# Nanobody replacements at the surface of FeoA

The target was FeoA from Endozoicomonas, a small protein involved in bacterial ferrous iron transport. The binding site spanned a helical surface and a neighbouring strand, with nonpolar side chains in the middle and charged ones around them.

Target sequence: MTVTLGDLQTGEKAQVSAFKKAGSAYRRKLLAMGLTPGTCFTVCRVAPLGDPIQLQVRGFQLSLRRHEAAAVEVTRL

Starting nanobody (VHH) sequence: QLQLVESGGGLVQAGGSMRLSCAASRNASYLVIGWHRQAPGKQRELVAKILDSITAYADSVKGRFTISRDNTKNTVYLQMNSLKVEDTAVYYCAAGPTYFTFDYWGQGTQVTVSS

Structure prediction before any mutation:
């Protein structure tokens, strides 16, 4: 079963592995904002409704919508 | 040829608030828009960036600064709250295809936070 960024809980650390084919519409924007394969991150906060999801990435706190996060395949660290 | 024009800078007391505007000469919604700052004697640093609905903030400003955009006006805003003397800098709006490739730069607007 493939783990996505959207499956993660606050405090978890993971690494981006790939983007789902079904989520290709978000791939360019996510890459452009620094969420590239091999990037490590920590989930800082998941808002009460599950959206947005806040990550710590390379000295920045990045906010994603749930549907964007669901397109990002990850490996838990 | 995209032109970016910053406005809204000035003098503010520590603890105060200020909103900067970055007006683009044409639609720039497909580009990463970043607010950078450069304090005297320091290197320019990116403090906030936006592409579509995706936003990100440097650790030094998270929780105090908010980046947003008005699609109808081709304008990106930086709302700065709880300002500190350390936030004193020239603030630049920049645009490019990625968060590390900024091809278009505004002239900068001075923000001075007095204690």
């Amino acid at each position: 079963m493939t783990v996505t960024l959207g499956d993660l809980q606050t405090g978890e650390k993971a690494q981006v592995s790939a983007f789902k084919k079904a989520g290709s519409a978000y791939r360019r924007k996510l890459l452009a904002m620094g969420l590239t394969p091999g990037t490590c991150f920590t989930v800082c906060r998941v808002a009460p409704l599950g959206d947005p999801i806040q990550l710590q990435v390379r000295g920045f706190q990045l906010s994603l919508r749930r549907h964007e996060a669901a397109a990002v395949e990850v490996t838990r660290l | 040829q995209l032109q970016l024009v910053e406005s809204g800078g000035g003098l503010v007391q520590a603890g105060g608030s200020m909103r900067l505007s970055c007006a683009a000469s044409r639609n720039a919604s497909y580009l990463v828009i970043g607010w950078h700052r450069q304090a005297p004697g320091k290197q320019r640093e990116l403090v906030a960036k936006i592409l579509d609905s995706i936003t990100a903030y440097a650790d030094s400003v998270k929780g105090r600064f908010t980046i947003s955009r008005d699609n109808t006006k081709n304008t990106v805003y930086l709302q700065m709250n709880s300002l500190k003397v350390e936030d004193t800098a020239v603030y630049y709006c920049a645009a490019g295809p990625t968060y590390f490739t900024f091809d278009y730069w505004g002239q900068g607007t001075q923000v001075t936070v007095s204690s």

All structures and binding outcomes here were computed, and none was measured. Numbering runs sequentially along each chain, without an antibody scheme.

In the starting model, the nanobody's CDR2 covered the target's Lys29, Met33, Phe60 and Leu62 and paired, backbone to backbone, with its Gln61 and Ser63. CDR1 and CDR3 met the target helix carrying Arg28 and Ala32. Each mutant was made from the running best and compared with it, and a replacement was kept only if the mutant ranked higher.

## CDR3 and CDR1 against the helix

Y99P, in CDR3, ranked lower than the starting design. The binder's Tyr99 had made a backbone hydrogen bond with the target's Ala32 and rested against its Met33 and Gly34. Proline touched Ala32 without that bond, and the binder's Lys49 also lost contact with the target's Phe60. Proline has no backbone NH to donate, which probably explains the missing bond.

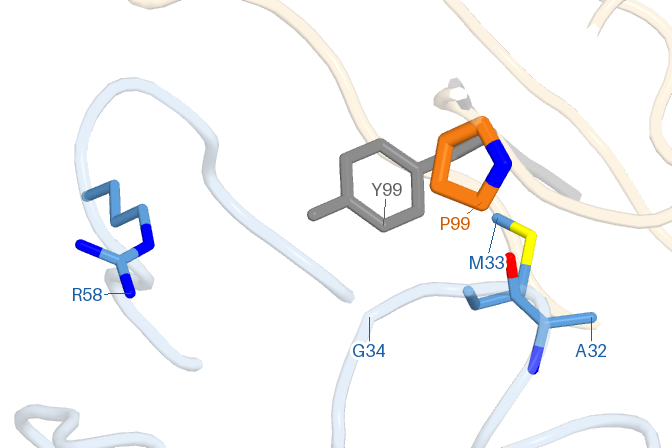
Y99P beside the target's Ala32, Met33 and Gly34, with the old side chain gray, the new one orange and target residues blue. Only one of the repeated predictions is pictured each time, with dashes for its possible hydrogen bonds; the text counts only contacts that most of the models share.

With Y30D, in CDR1, predicted affinity stayed about the same. Tyrosine and aspartate both formed a hydrogen bond to the target's Arg28 through their backbone, so the side chain appeared to matter little.

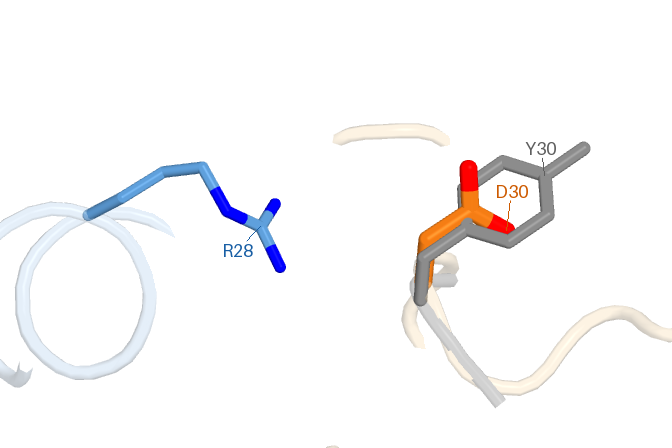
Y30D with the target's Arg28.

Y99F made predicted affinity fall steeply. The mutant could not be placed reliably on FeoA, leaving nothing to compare with tyrosine's contacts at the target's Ala32, Met33 and Gly34. Phenylalanine lacks only the hydroxyl, which hints that a polar group suited this spot, but the old contacts did not explain so large a drop.

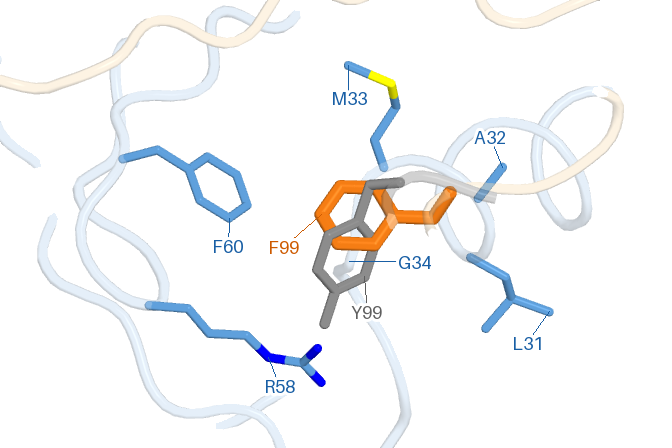
Y99F with the target's Ala32, Met33, Gly34 and Arg58.

## CDR2 between the helix and the strand

The CDR2 mutant S53R ranked level with the running best. Serine's hydrogen bond to the target's Glu68 disappeared, and arginine put its positive charge near the target's Arg65. Among other shifts, the binder's Asp52 no longer sat near the like-charged Glu68, and its Ile54 lost the target's Leu64. Gains and losses may have cancelled.

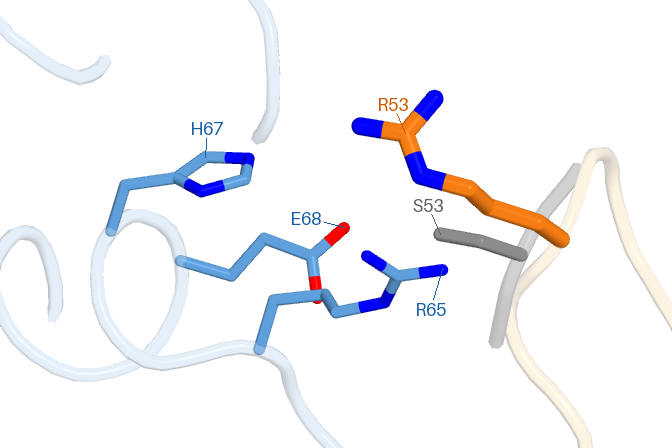
S53R near the target's Arg65, His67 and Glu68.

L51D, also in CDR2, ranked far lower. The binder's Leu51 had lain against the target's Lys29 and Met33, and the aspartate mutant had no dependable modelled arrangement. Methionine and the hydrocarbon stem of lysine make good neighbours for leucine. Stripping water from a carboxylate to put it there was probably costly, even with a lysine nearby.

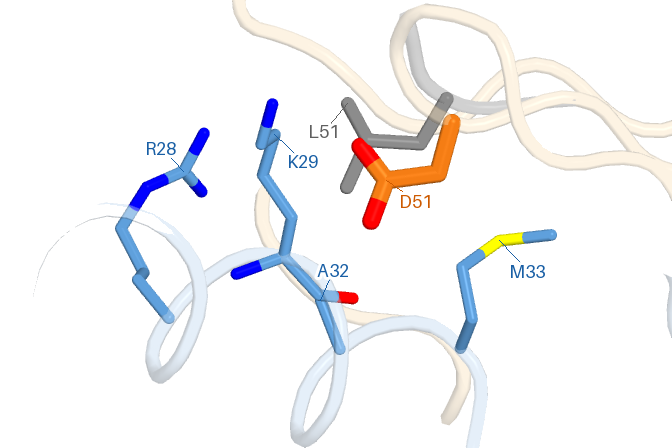
L51D laid onto the earlier design's pose, with the target's Arg28, Lys29, Ala32 and Met33.

Further along CDR2, A56V brought a large fall in predicted affinity. Alanine's methyl group had fitted against the target's Phe60 and Leu62, whereas the valine mutant's placement was uncertain. Valine is nonpolar too, but it branches right beside the backbone and likely needed more room than was available.

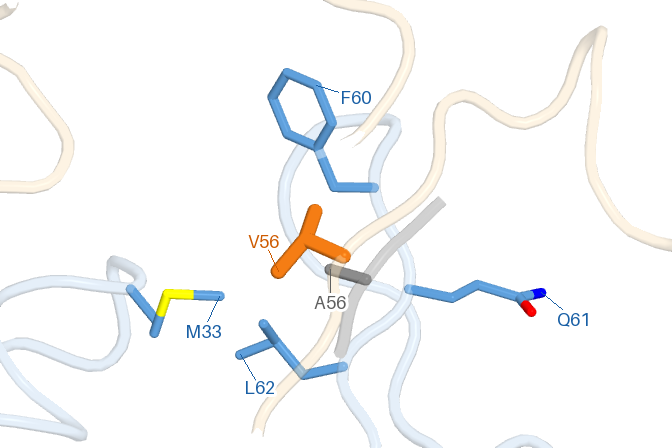
A56V with the target's Met33, Phe60, Gln61 and Leu62.

L51W ranked far lower than the running best. No trustworthy complex showed what became of leucine's contacts with the target's Lys29 and Met33. Since both a small charged residue and a large aromatic one fared badly, the position seemed to need moderate size as well as nonpolar character.

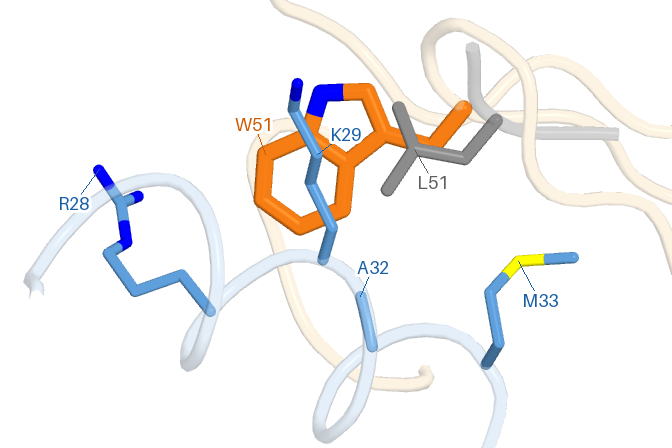
L51W with the target's Arg28, Lys29, Ala32 and Met33.

## CDR3 and the backbone hydrogen bonds

With Y99D, predicted affinity rose, and the mutant became the running best. Aspartate kept the backbone bond to the target's Ala32, sat against Ala32 and Met33 rather than Met33 and Gly34, and added a salt bridge to the target's Arg58. Elsewhere, the binder's Asp59 stopped pressing against the target's Gly59. The new charge pair plausibly helped, although it did not persist in later models and may not be the whole explanation.

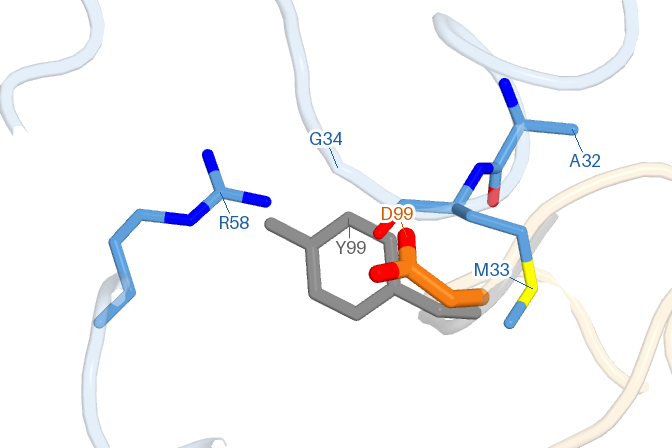
Y99D with the target's Ala32, Met33, Gly34 and Arg58.

T55K, made in CDR2 with Asp99 now in place, left the ranking essentially unchanged. Lysine maintained threonine's main-chain hydrogen bond with the target's Ser63. That pairing involves neither side chain, which probably accounts for the tolerance.

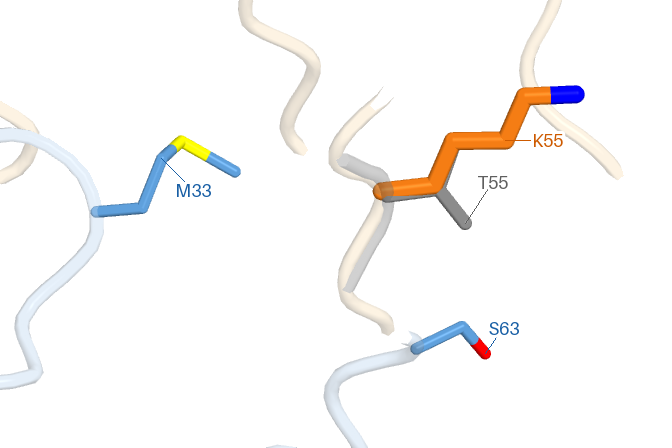
T55K with the target's Met33 and Ser63.

The CDR3 replacement F100T ranked higher and was carried forward alongside Y99D. Neither phenylalanine nor threonine touched FeoA consistently, so the contacts did not explain the gain. An effect on the loop's own shape is one possibility.

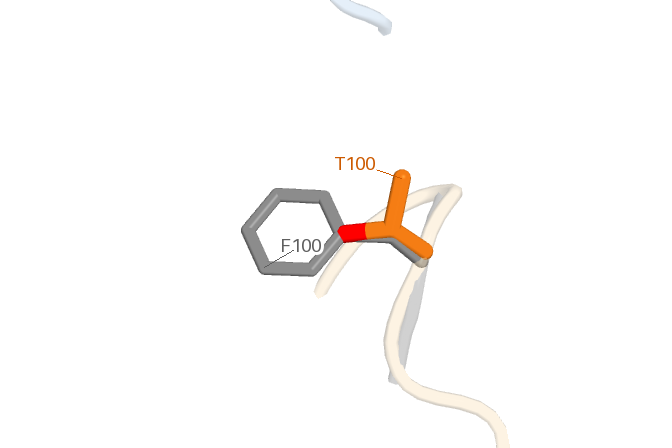
F100T, with no target residue close enough to be drawn.

D99P sent predicted affinity sharply down. Proline still lay against the target's Ala32 and Met33, but the backbone bond to Ala32 vanished, as did the contact between the binder's Lys49 and the target's Phe60. Both losses had also accompanied Y99P, supporting the idea that the backbone NH at position 99 helped seat this part of the nanobody.

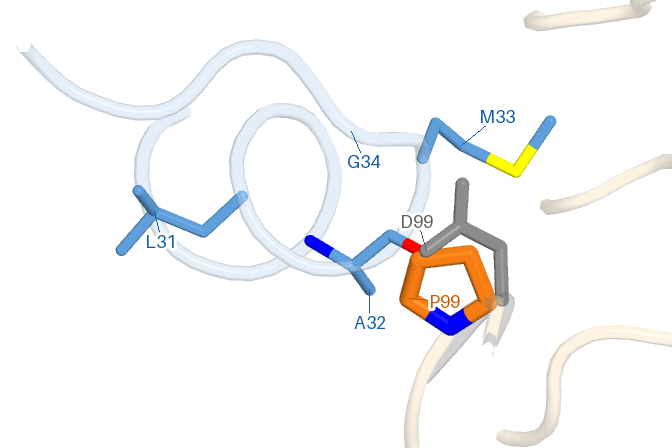
D99P with the target's Leu31, Ala32, Met33 and Gly34.

## The rim of the site and the base of CDR2

Y30D, this time in the design carrying Asp99 and Thr100, ranked about the same. The backbone bond to the target's Arg28 survived, while the binder's Ser53 lost its hydrogen bond to the target's Glu68 at no evident cost.

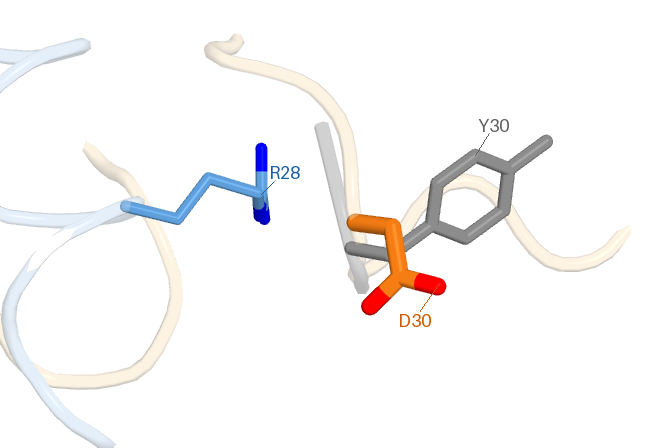
Y30D beside the target's Arg28.

After K49W, at the base of CDR2, predicted affinity fell a long way. The binder's Lys49 had stretched along the target's Met33 and Phe60, but the tryptophan mutant found no convincing fit. A slender, flexible lysine can follow a nonpolar surface while keeping its charged tip clear, and a broad, rigid indole probably could not use the same space.

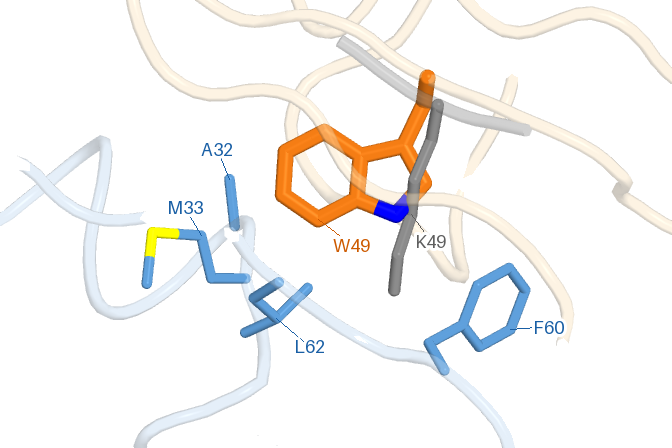
K49W with the target's Ala32, Met33, Phe60 and Leu62.

P97Y, in CDR3, made no appreciable difference to the ranking. Proline had only grazed the target's Arg28 and Ala32, and tyrosine did no more despite its size.

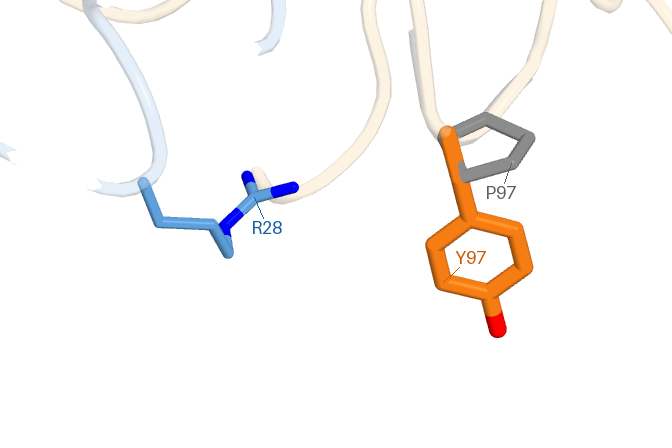
P97Y with the target's Arg28.

Predicted affinity held steady with S53F. This CDR2 position exchanged a hydrogen bond to the target's Glu68 for contact with its Arg65. Aromatic rings can sit favourably against arginine, so one interaction may have made up for the other.

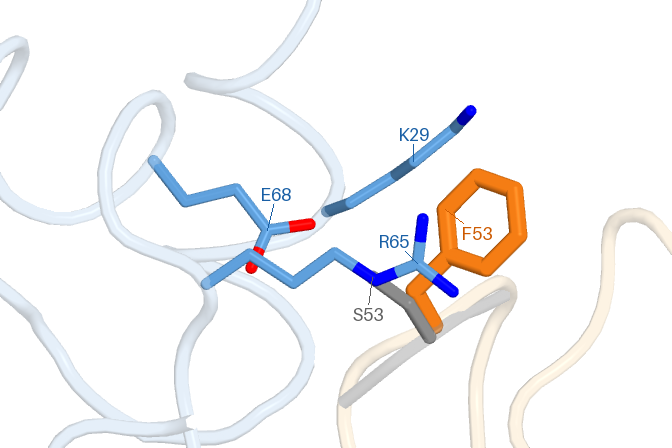
S53F with the target's Lys29, Arg65 and Glu68.

## The CDR2 strand and the outer part of CDR1

A56G ranked higher and joined Y99D and F100T in the running best. Alanine had pressed against the target's Phe60 and Leu62, while glycine only brushed those residues and the nearby Met33 and Gln61. The binder's Ile54 also lost contact with the target's Leu62, so extra packing was not an evident cause. Removing the methyl group may have relieved crowding between the paired strands, which would fit the valine result.

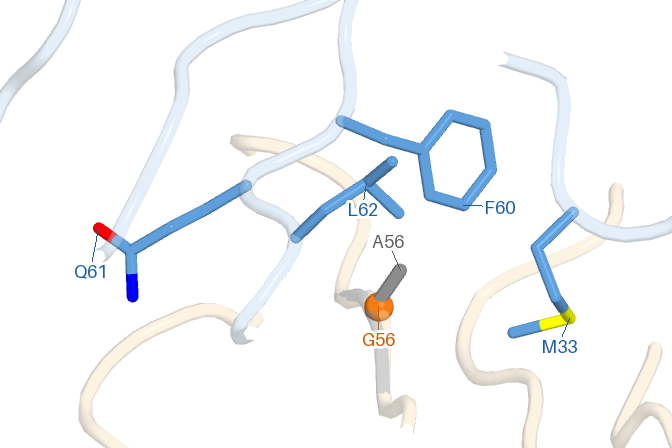
A56G with the target's Met33, Phe60, Gln61 and Leu62.

S29D, in CDR1, left predicted affinity about where it was. Neither residue made a lasting contact with FeoA, so the added charge had no apparent partner.

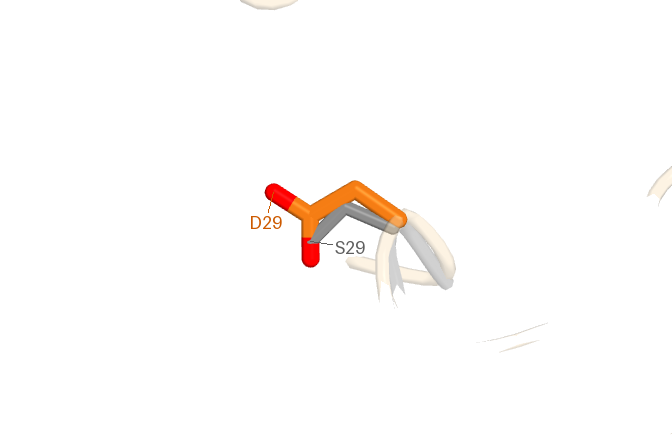
S29D, with no target residue near enough to be shown.

The CDR2 mutant A58P ranked on a par with the running best. Proline preserved alanine's contact with the target's Phe60, although the binder's adjacent Asp59 lost its backbone bond to the target's Gly59. Unlike position 99, position 58 had no hydrogen bond of its own to FeoA, which may be why proline was tolerated.

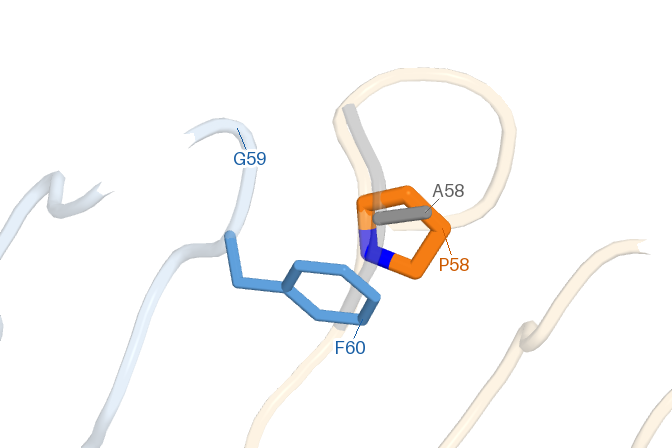
A58P with the target's Gly59 and Phe60.

With G56T, predicted affinity fell heavily. Glycine's light contacts with the target's Met33, Phe60, Gln61 and Leu62 gave way to a complex too uncertain to interpret. Threonine branches like valine but is polar, so their shared outcome pointed to bulk as the likely problem.

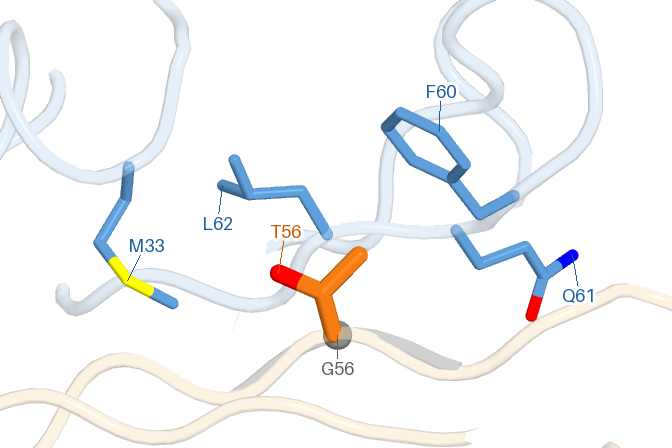
G56T with the target's Met33, Phe60, Gln61 and Leu62.

## The interface as a whole

The best design overall carried A56G, Y99D and F100T. It ranked far higher than the start, and its interface was predicted with confidence.

Final sequence: QLQLVESGGGLVQAGGSMRLSCAASRNASYLVIGWHRQAPGKQRELVAKILDSITGYADSVKGRFTISRDNTKNTVYLQMNSLKVEDTAVYYCAAGPTDTTFDYWGQGTQVTVSS

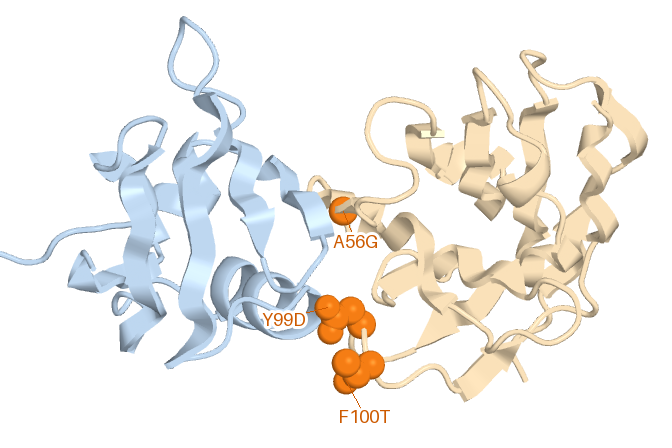
The whole final complex, with FeoA pale blue, the nanobody pale orange and the side chains changed from the start as orange spheres.

The predictions favoured a binder that covered FeoA's Met33 and Phe60 with closely fitting side chains. The binder's Val32, Lys49, Leu51 and Ile54 surrounded Met33, while its Leu46, Lys49 and Ala58 met Phe60. Backbone bonds from the binder's Thr55, Tyr57 and Asp59 to the target's Ser63, Gln61 and Gly59 aligned the strands, and the binder's Asp52 formed a salt bridge with the target's Lys29.

Among the binder residues compared, the models preferred flexible lysine at 49, medium-sized nonpolar leucine at 51 and glycine at 56. In CDR3 they preferred aspartate at 99, with its backbone bonded to the target's Ala32, and threonine over phenylalanine at 100. Positions 29, 30, 53, 55, 58 and 97 accepted the replacements tried without benefit. The choices predicted to weaken binding were tryptophan at 49 or 51, aspartate at 51, a branched side chain at 56, and proline or phenylalanine at 99.